# Swaps in a minibinder against pimeloyl-[acyl-carrier protein] methyl ester esterase

The target was pimeloyl-[acyl-carrier protein] methyl ester esterase from the Terrabacteria group.

Target sequence: MSSTGEIITLRDGRRAMVHRLGAEAGRRVVVFCHPAPGAGAFDPDPAATRAAGVTLLALDRPGYGRSDPATGWADVPSAADDLAELLDQRGLGPVPVVGWSAGGRVALALAARRPELVRRLAVLATPAPDEEVPWVDPGQREQLAALRGQPVEQVRDRLDAELAGLVPADPQDPQALRTLLGAGPADEAALATPGAARQFADLLATAFAQGARGLVDEIAGYVLRPWGFTPDQVRAATLLLYGADDALAGPEHGRWWRDALPDARLEVVPDAGHLLVVPSWARVLDYLVGPPTRATSAREAVAYILRAP

Starting binder: DRRYDDDDDDDDDDERRELRKKLREEYFENLFEFFMKSRAANGDGDFDEDTIERMMRIMELYAKLMS

Predicted starting complex, target first:
């Protein structure tokens, strides 16, 4: 089932695709920030989303899906500002926000730059800054510094040629899914969940609808440019969720964010990898919006609200 | 409950760190194989050592974005 989408126009003239997913009559809007590569039409667990009464709101980031490419750097602060513009246009906020992988950077930046728009924050499998939890060898770090000194057009030209091979010929190919989504052995149950593989395949097909445009631009912008906030600016209560067996963003990344953020709680999920967003979705929604709407007495709601984050 | 939230000390033991290191190495090997097969399918399968090294570095940038 494809999402309901509409095109909006941003202040700078770019067109962007906005998706609404989940409960049709839902009054609990949650913003979802998609991974890289990725797109906004992705519901990790539609049954859980529907049970929570949630409508997911997601923007295709520049160069993905049907959203115009960035005209300069496609970096974290500009992606957060696009989301803020969407929320302003819709008169929405404060709302809960969740980001997965690269999307967690965007969610954090939104919470830091526009705290009045973000009610609660969930960050799933998002890396810490490379300087703080190193990912690359020291020699590779020197080459990264050289790339940071170049104009965006020159970086883009270099990366276009080298990264064309990452565009999958068949987004439904299981090896393409595993590789491009960062799946490890602990993620096989998530991939086997009915409907999940189809949603992942649709995510990748949409992510590459403009070839590698979005991916190349985000490698340039998210890896090489500052994220546009400091952790102490993130005032929202934050759930950090990391898989114990995540090869890409292991628990050490979550510990860094927990220690850096003013009001954060880390949960490390045993036997889970980078795709934990699927098996953990009900937990994430419970944190963000509380228990399903039909179950709560006033006393139970107060008890829920007062429990430790 | 608070113990669960503080289990990062258990996550840092040598055995768990070694497992994650091996998983990361396997991921990079799979990413490289995927990339090489994709380029070969597009008729661009011949690489010198310098080109292969650059490709591996750029694929590490990709993995860093994704994580």
């Amino acid at each position: 089932m494809s999402s309901t989408g509409e095109i909006i126009t941003l202040r700078d003239g770019r067109r962007a695709m906005v998706h609404r997913l989940g409960a049709e009559a839902g009054r609990r809007v949650v913003v979802f920030c998609h991974p890289a590569p990725g797109a906004g039409a992705f519901d990790p667990d539609p049954a859980a989303t529907r049970a929570a009464g949630v409508t997911l709101l997601a923007l295709d980031r520049p160069g993905y899906g049907r959203s115009d490419p960035a005209t300069g750097w496609a970096d974290v602060p500009s992606a957060a500002d696009d989301l803020a513009e969407l929320l302003d246009q819709r008169g929405l906020g404060p709302v809960p926000v969740v980001g997965w992988s690269a999307g967690g950077r965007v969610a954090l930046a939104l919470a830091a730059r526009r705290p009045e728009l973000v009610r609660r924050l969930a960050v799933l499998a998002t890396p810490a800054p490379d300087e703080e939890v190193p990912w690359v060898d020291p020699g590779q770090r020197e080459q990264l510094a050289a790339l940071r000194g170049q104009p965006v057009e020159q970086v883009r030209d270099r990366l276009d040629a080298e990264l064309a091979g990452l565009v999958p010929a068949d987004p439904q190919d299981p090896q393409a899914l595993r590789t491009l989504l960062g799946a490890g052995p602990a993620d096989e149950a998530a991939l086997a969940t009915p409907g999940a593989a189809r949603q992942f395949a649709d995510l990748l097909a949409t992510a590459f609808a403009q070839g590698a445009r979005g991916l190349v631009d985000e490698i340039a912008g998210y890896v090489l440019r500052p994220w546009g906030f400091t952790p102490d600016q993130v005032r929202a209560a934050t759930l950090l969720l990391y898989g114990a067996d995540d090869a890409l963003a292991g628990p050490e990344h979550g510990r860094w964010w927990r220690d850096a953020l003013p009001d954060a709680r880390l949960e490390v999920v045993p036997d889970a990898g980078h795709l934990l967003v699927v098996p953990s979705w009900a937990r994430v929604l419970d944190y963000l919006v509380g228990p399903p709407t039909r179950a709560t007495s006033a006393r139970e709601a107060v008890a829920y609200i007062l429990r430790a984050p | 409950d608070r113990r669960y939230d503080d289990d990062d000390d258990d996550d840092d033991d040598d055995e768990r760190r070694e497992l994650r290191k091996k998983l990361r190495e396997e991921y990079f090997e799979n990413l490289f194989e995927f990339f090489m097969k994709s380029r070969a399918a597009n008729g661009d399968g011949d690489f010198d050592e310098d080109t292969i090294e650059r490709m591996m570095r750029i694929m590490e940038l990709y993995a860093k974005l994704m994580s």

All structures and binding outcomes here were computed, not measured.

## 1. Positions 23, 27, 57 and 64

Four binder swaps, L to D at position 23, Y to E at 27, R to M at 57 and K to R at 64, lowered predicted affinity against the starting design, which remained the reference, or best design so far. D23 lost the leucine's packing around target P185, and positions 27 and 57 lost hydrogen bonds to target T179 and Q143. R64 kept the salt bridge to target D130 but approached the like-charged R141. No single swap could be blamed.

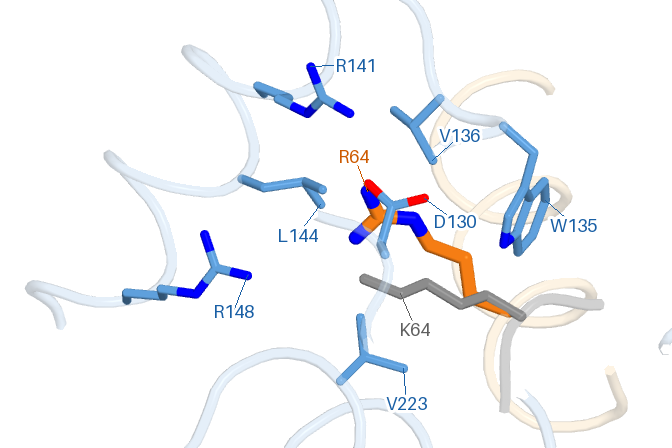
K to R at position 64 near target D130, W135 and R141, with the old side chain gray, the new one orange and target residues blue. These views use one predicted model apiece and draw its polar contacts as dashes; the description keeps to bonds found in a majority of the models.

## 2. Positions 12 and 55

With D to Q at position 12 and M to N at 55, predicted affinity held steady, and neither swap was kept. The binder's loop gave up the salt bridge from D12 to target R255, while position 55 lost only a glancing contact with target E162. Both contacts appeared dispensable here.

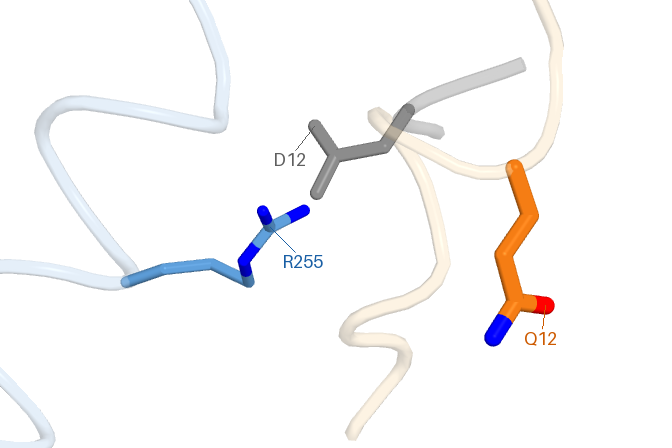
D to Q at position 12, with target R255.

## 3. Positions 23, 28, 30 and 58

The calculation was indifferent to L to I at position 23, F to Y at 28, N to D at 30 and I to F at 58, so the reference stood. Binder F58 met the same target L159, E162 and L163 as the isoleucine, suggesting room for a larger hydrophobic group. I23 retained target P185 and A247, Y28 loosened from target W135, and D30 lost a faint contact.

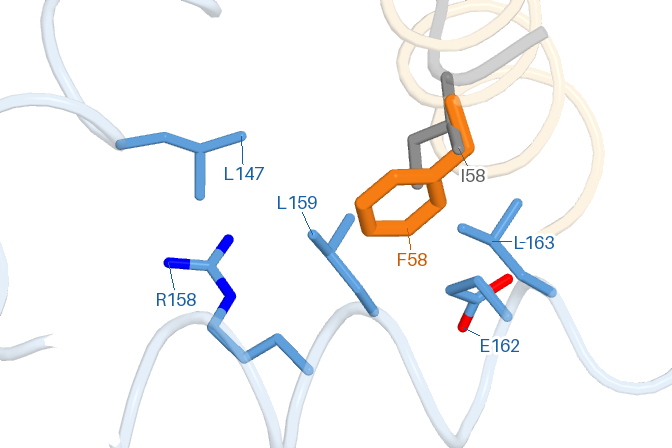
I to F at position 58, with target L159, E162 and L163.

## 4. Positions 11, 12, 35 and 39

Swapping D to E at position 11, D to N at 12, F to V at 35 and R to M at 39 left predicted affinity about level, and the variant was dropped. Binder V35 only grazed target G165 and L166, which the phenyl ring had covered, and N12 lost the bridge to target R255. Positions 11 and 39 had little contact to lose. New hydrogen bonds from binder S38 and R54 to the target backbone may have compensated.

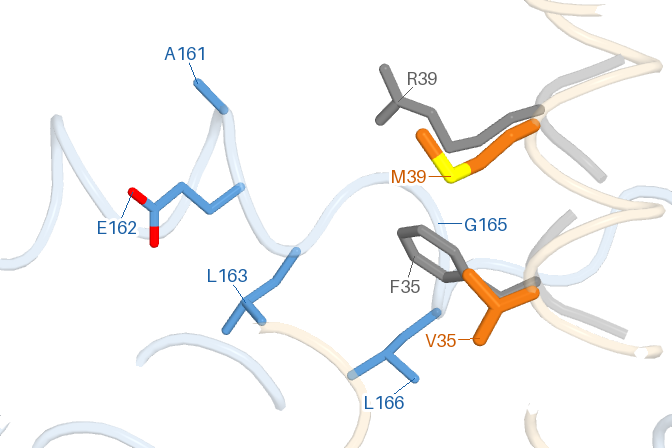
F to V at position 35 and R to M at 39, with target E162, G165 and L166.

## 5. Positions 8 and 65

D to P at position 8 with L to M at 65 was neither favored nor disfavored by the calculation, leaving the reference unchanged. Binder P8 reached target L266 and V268, where the aspartate had made no lasting contact. Near the end of helix 2, M65 took the leucine's place among target A36, E218, I219 and Y222 and added a backbone hydrogen bond to R105.

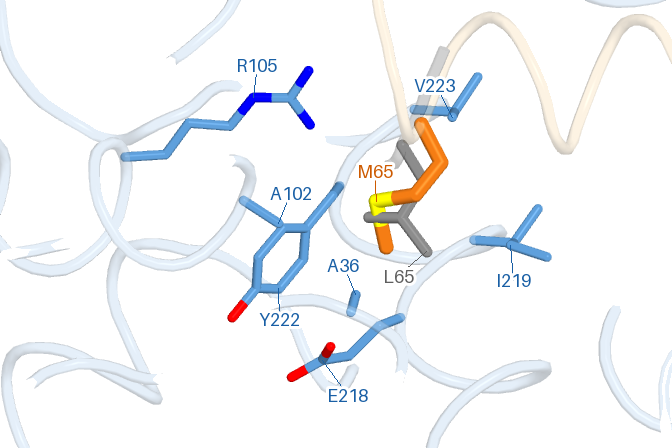
L to M at position 65, with target A36, R105, I219 and Y222.

## 6. Position 23

Predicted affinity rose with L to E at position 23, and this variant became the reference. In helix 1, the glutamate kept the leucine's contact with target P185 but left D245 and A247. Elsewhere, binder R39 gained a hydrogen bond to the target's A161 backbone, and S67 met target W135. The local contacts did not explain the gain.

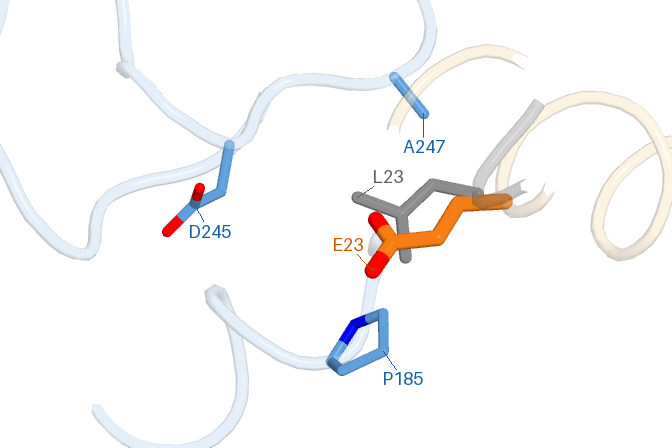
L to E at position 23, with target P185, D245 and A247.

## 7. Position 31

L to A at position 31 was disfavored by the calculation and discarded. The binder's leucine had rested against target T179, which alanine hardly reached. Binder F34 and F35 also lost contacts, including those with target L166 and L163 respectively, so the leucine's bulk probably helped seat this stretch of helix 1.

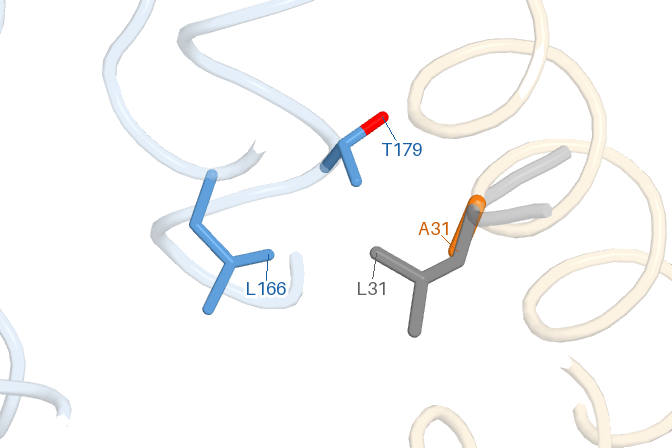
L to A at position 31, with target L166 and T179.

## 8. Positions 20, 27, 31 and 65

After R to I at position 20, Y to W at 27, L to Y at 31 and L to H at 65, predicted affinity fell steeply, and the reference stayed. The variant could not be placed reliably on the target, so its contacts were unknown. Isoleucine could not have reproduced binder R20's salt bridge to target E252, and polar H65 may have suited the pocket around target I219 poorly, but the cause was unresolved.

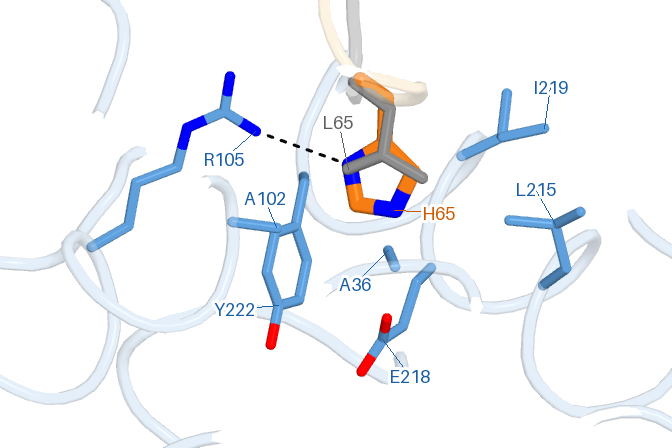
L to H at position 65, with target A36, I219 and Y222.

## 9. Positions 12 and 65

Pairing D to N at position 12 with L to M at 65 made predicted affinity fall, so neither was retained. Binder N12 lost the bridge to target R255, while M65 reproduced the leucine's contacts. Both swaps had appeared in neutral variants earlier, so their effects seemed to depend on the surrounding sequence.

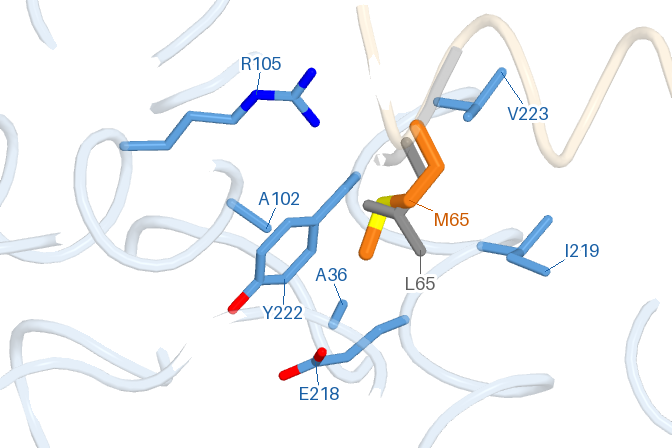
L to M at position 65, with target R105, E218, I219 and Y222.

## 10. Position 62

The calculation disfavored Y to H at position 62, and the tyrosine stayed. From binder helix 2, it had spanned target P37, L166, L180, L215 and I219 and hydrogen-bonded to the L180 backbone. Histidine held only L166 and L215. Its smaller, more polar ring probably underfilled this hydrophobic pocket.

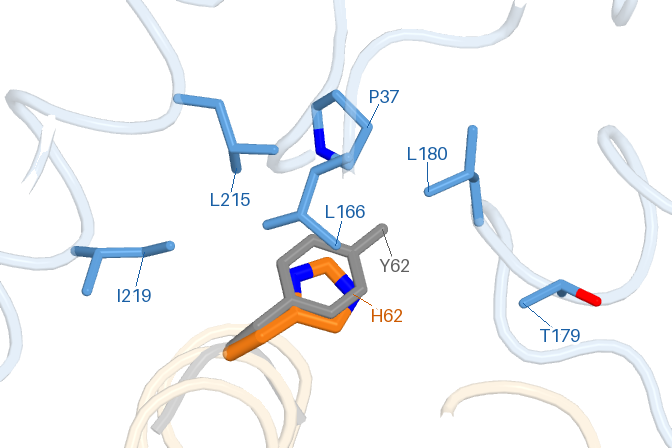
Y to H at position 62, with target P37, L166, L180, L215 and I219.

## 11. Positions 35 and 60

Predicted affinity fell for F to L at position 35 with E to R at 60, and the variant was set aside. Binder L35 kept target G165 and L166 but lost E162 and L163. R60 lacked the glutamate's hydrogen bond to target Q140. Other smaller residues at 35 appeared in variants that were not penalized, which cast some suspicion on the charge reversal, though it was never tested alone.

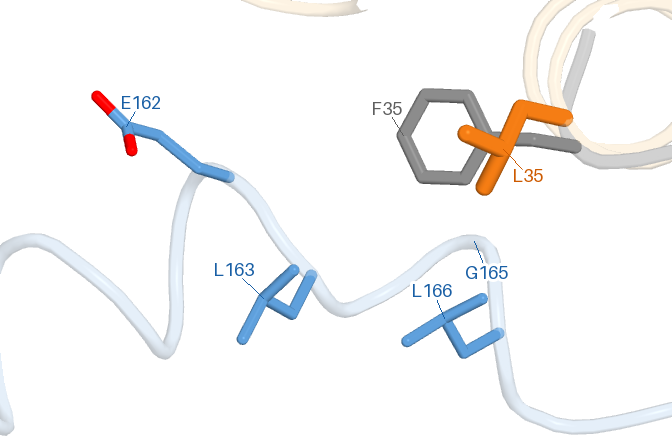
F to L at position 35, with target E162, L163, G165 and L166.

## 12. Positions 8 and 27

D to P at position 8 with Y to W at 27 was favored by the calculation and became the reference. Binder W27 preserved the hydrogen bond to the target's T179 backbone and the contact with L248, though it lost G182. Binder S67 gained a hydrogen bond to that L248's backbone. P8 made no lasting contact in this model and had been in a neutral variant before, hinting at the tryptophan without isolating it.

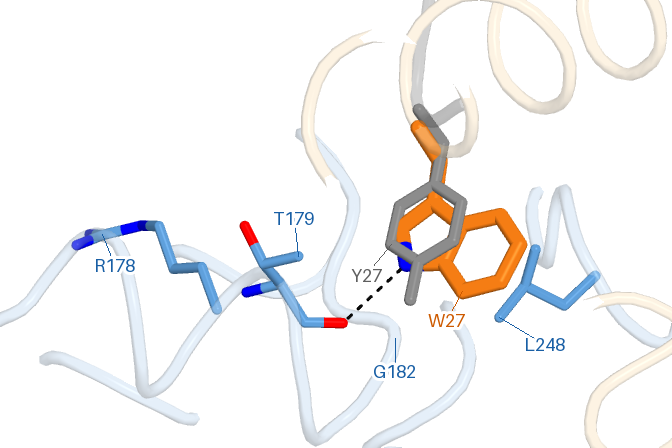
Y to W at position 27, with target T179, G182 and L248.

## 13. Positions 31 and 65

L to A at position 31 plus L to M at 65 brought a large fall in predicted affinity, and both were rejected. Binder A31 again scarcely reached target T179. M65 met target E218 but lost A36 and the backbone hydrogen bond to R105. The alanine had been costly alone and likely contributed here.

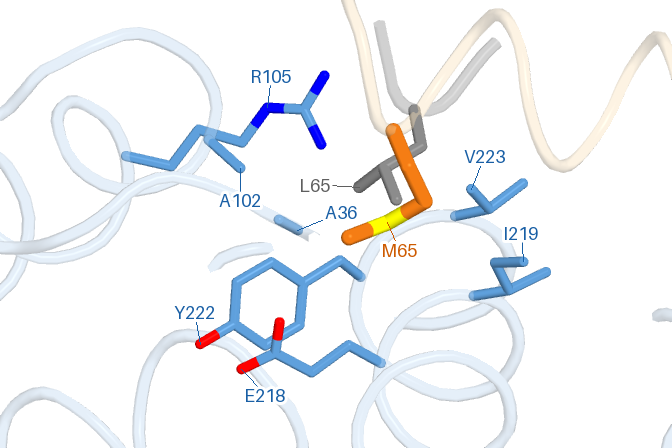
L to M at position 65, with target A36, R105, E218 and I219.

## 14. Positions 2, 35, 64 and 65

With R to D at position 2, F to M at 35, K to A at 64 and L to M at 65, predicted affinity rose, and all four entered the reference. Position 2 stayed free of lasting contacts, and binder M35 still covered target G165 and L166. A64 gave up the salt bridge to target D130 and kept only V223, while M65 retained its pocket and added target E218. Removing a lysine from the vicinity of target arginines may have helped, but the contacts gave no clear explanation.

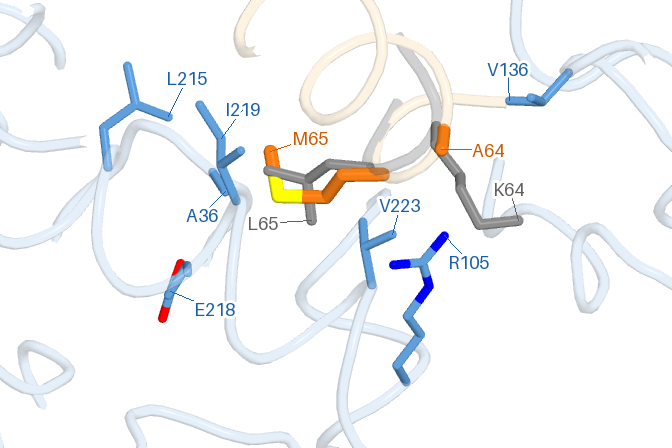
L to M at position 65 and K to A at 64, with target A36, R105, I219 and V223.

## 15. Positions 20 and 42

R to K at position 20 and N to Q at 42 barely moved predicted affinity and were not adopted. Binder K20 kept the hydrogen bond to the target's A244 backbone but lost the E252 salt bridge, suggesting that bridge was not essential. Q42, like the asparagine, bonded to the target's A164 backbone.

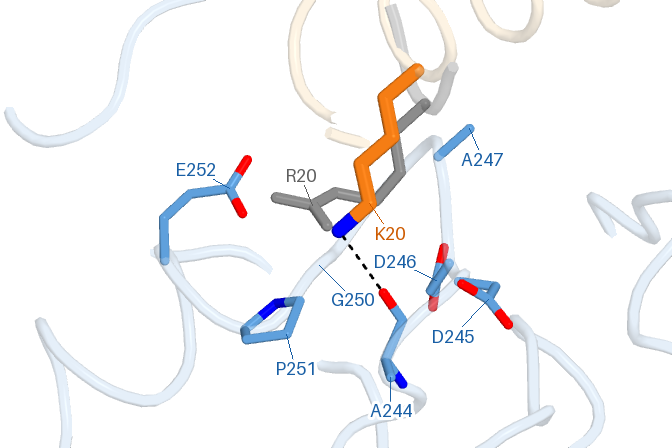
R to K at position 20, with target A244, D245, A247 and E252.

## 16. Positions 13 and 30

The calculation showed no real preference for D to E at position 13 with N to Q at 30, so the reference held. Binder E13 formed a salt bridge to target R255 as D9 lost its own, apparently an even trade within the acidic loop. Q30 skimmed target Q175 and T179 just as the asparagine had.

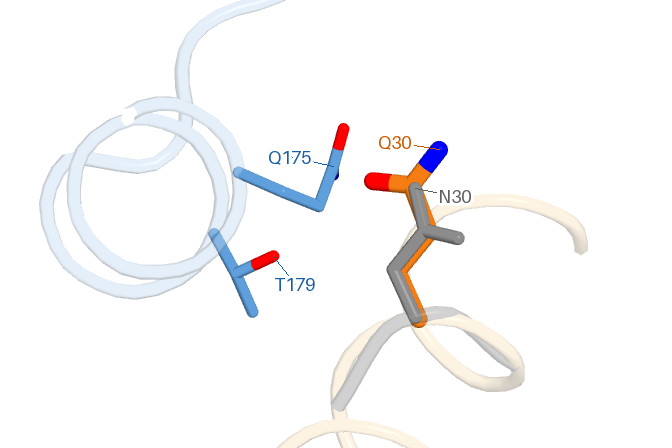
N to Q at position 30, with target Q175 and T179.

## 17. Positions 62 and 66

Y to H at position 62 with M to L at 66 was strongly disfavored by the calculation and was not kept. Binder H62 only brushed the pocket where tyrosine had pressed against target L166, L215 and I219, whereas L66 kept the methionine's contact with target L248. Histidine was the likelier cause, given its earlier cost alone.

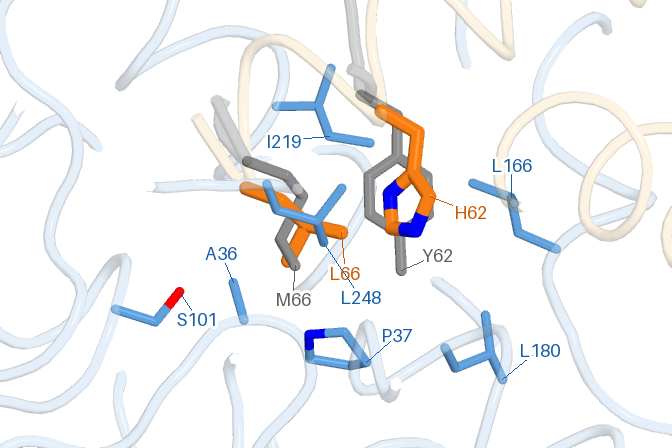
M to L at position 66 and Y to H at 62, with target L166, L180, I219 and L248.

## What this target wants from a binder

The best design was variant 14, with a confidently modelled interface and predicted affinity far above the start's. It carried D2, P8, E23, W27, M35, A64 and M65.

Final binder: DDRYDDDPDDDDDDERRELRKKEREEWFENLFEFMMKSRAANGDGDFDEDTIERMMRIMELYAAMMS

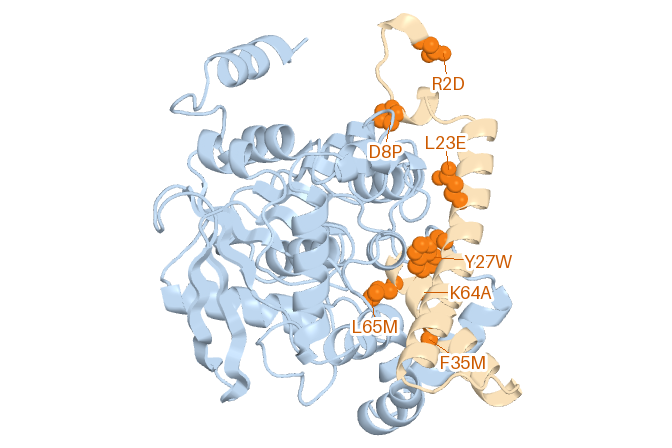
The final complex, with the target pale blue, the binder pale orange and side chains that differ from the start as orange spheres.

The predictions favored a hydrophobic core of contacts from both binder helices. Single swaps supported tyrosine over histidine at 62, against target L166, L215 and I219, and leucine over alanine at 31, against target T179. They also supported glutamate over leucine at 23, beside target P185.

With less direct evidence, the predictions favored an aromatic hydrogen-bond donor at binder position 27, preferably tryptophan, by target T179 and L248. Binder F34, I58 and L61 extended the nonpolar surface, though F34 and L61 were never varied. Position 65 took leucine or, depending on context, methionine beside target I219 and Y222. Methionine served at 35, and alanine sufficed at 64.

Individual salt bridges to target D130, E252 and R255 could each be lost without a net predicted penalty in some variant. The clearest swaps to avoid were alanine at binder position 31 and histidine at 62. Glutamate at 27, arginine at 60 and histidine at 65 also merited caution, having appeared only in disfavored combinations.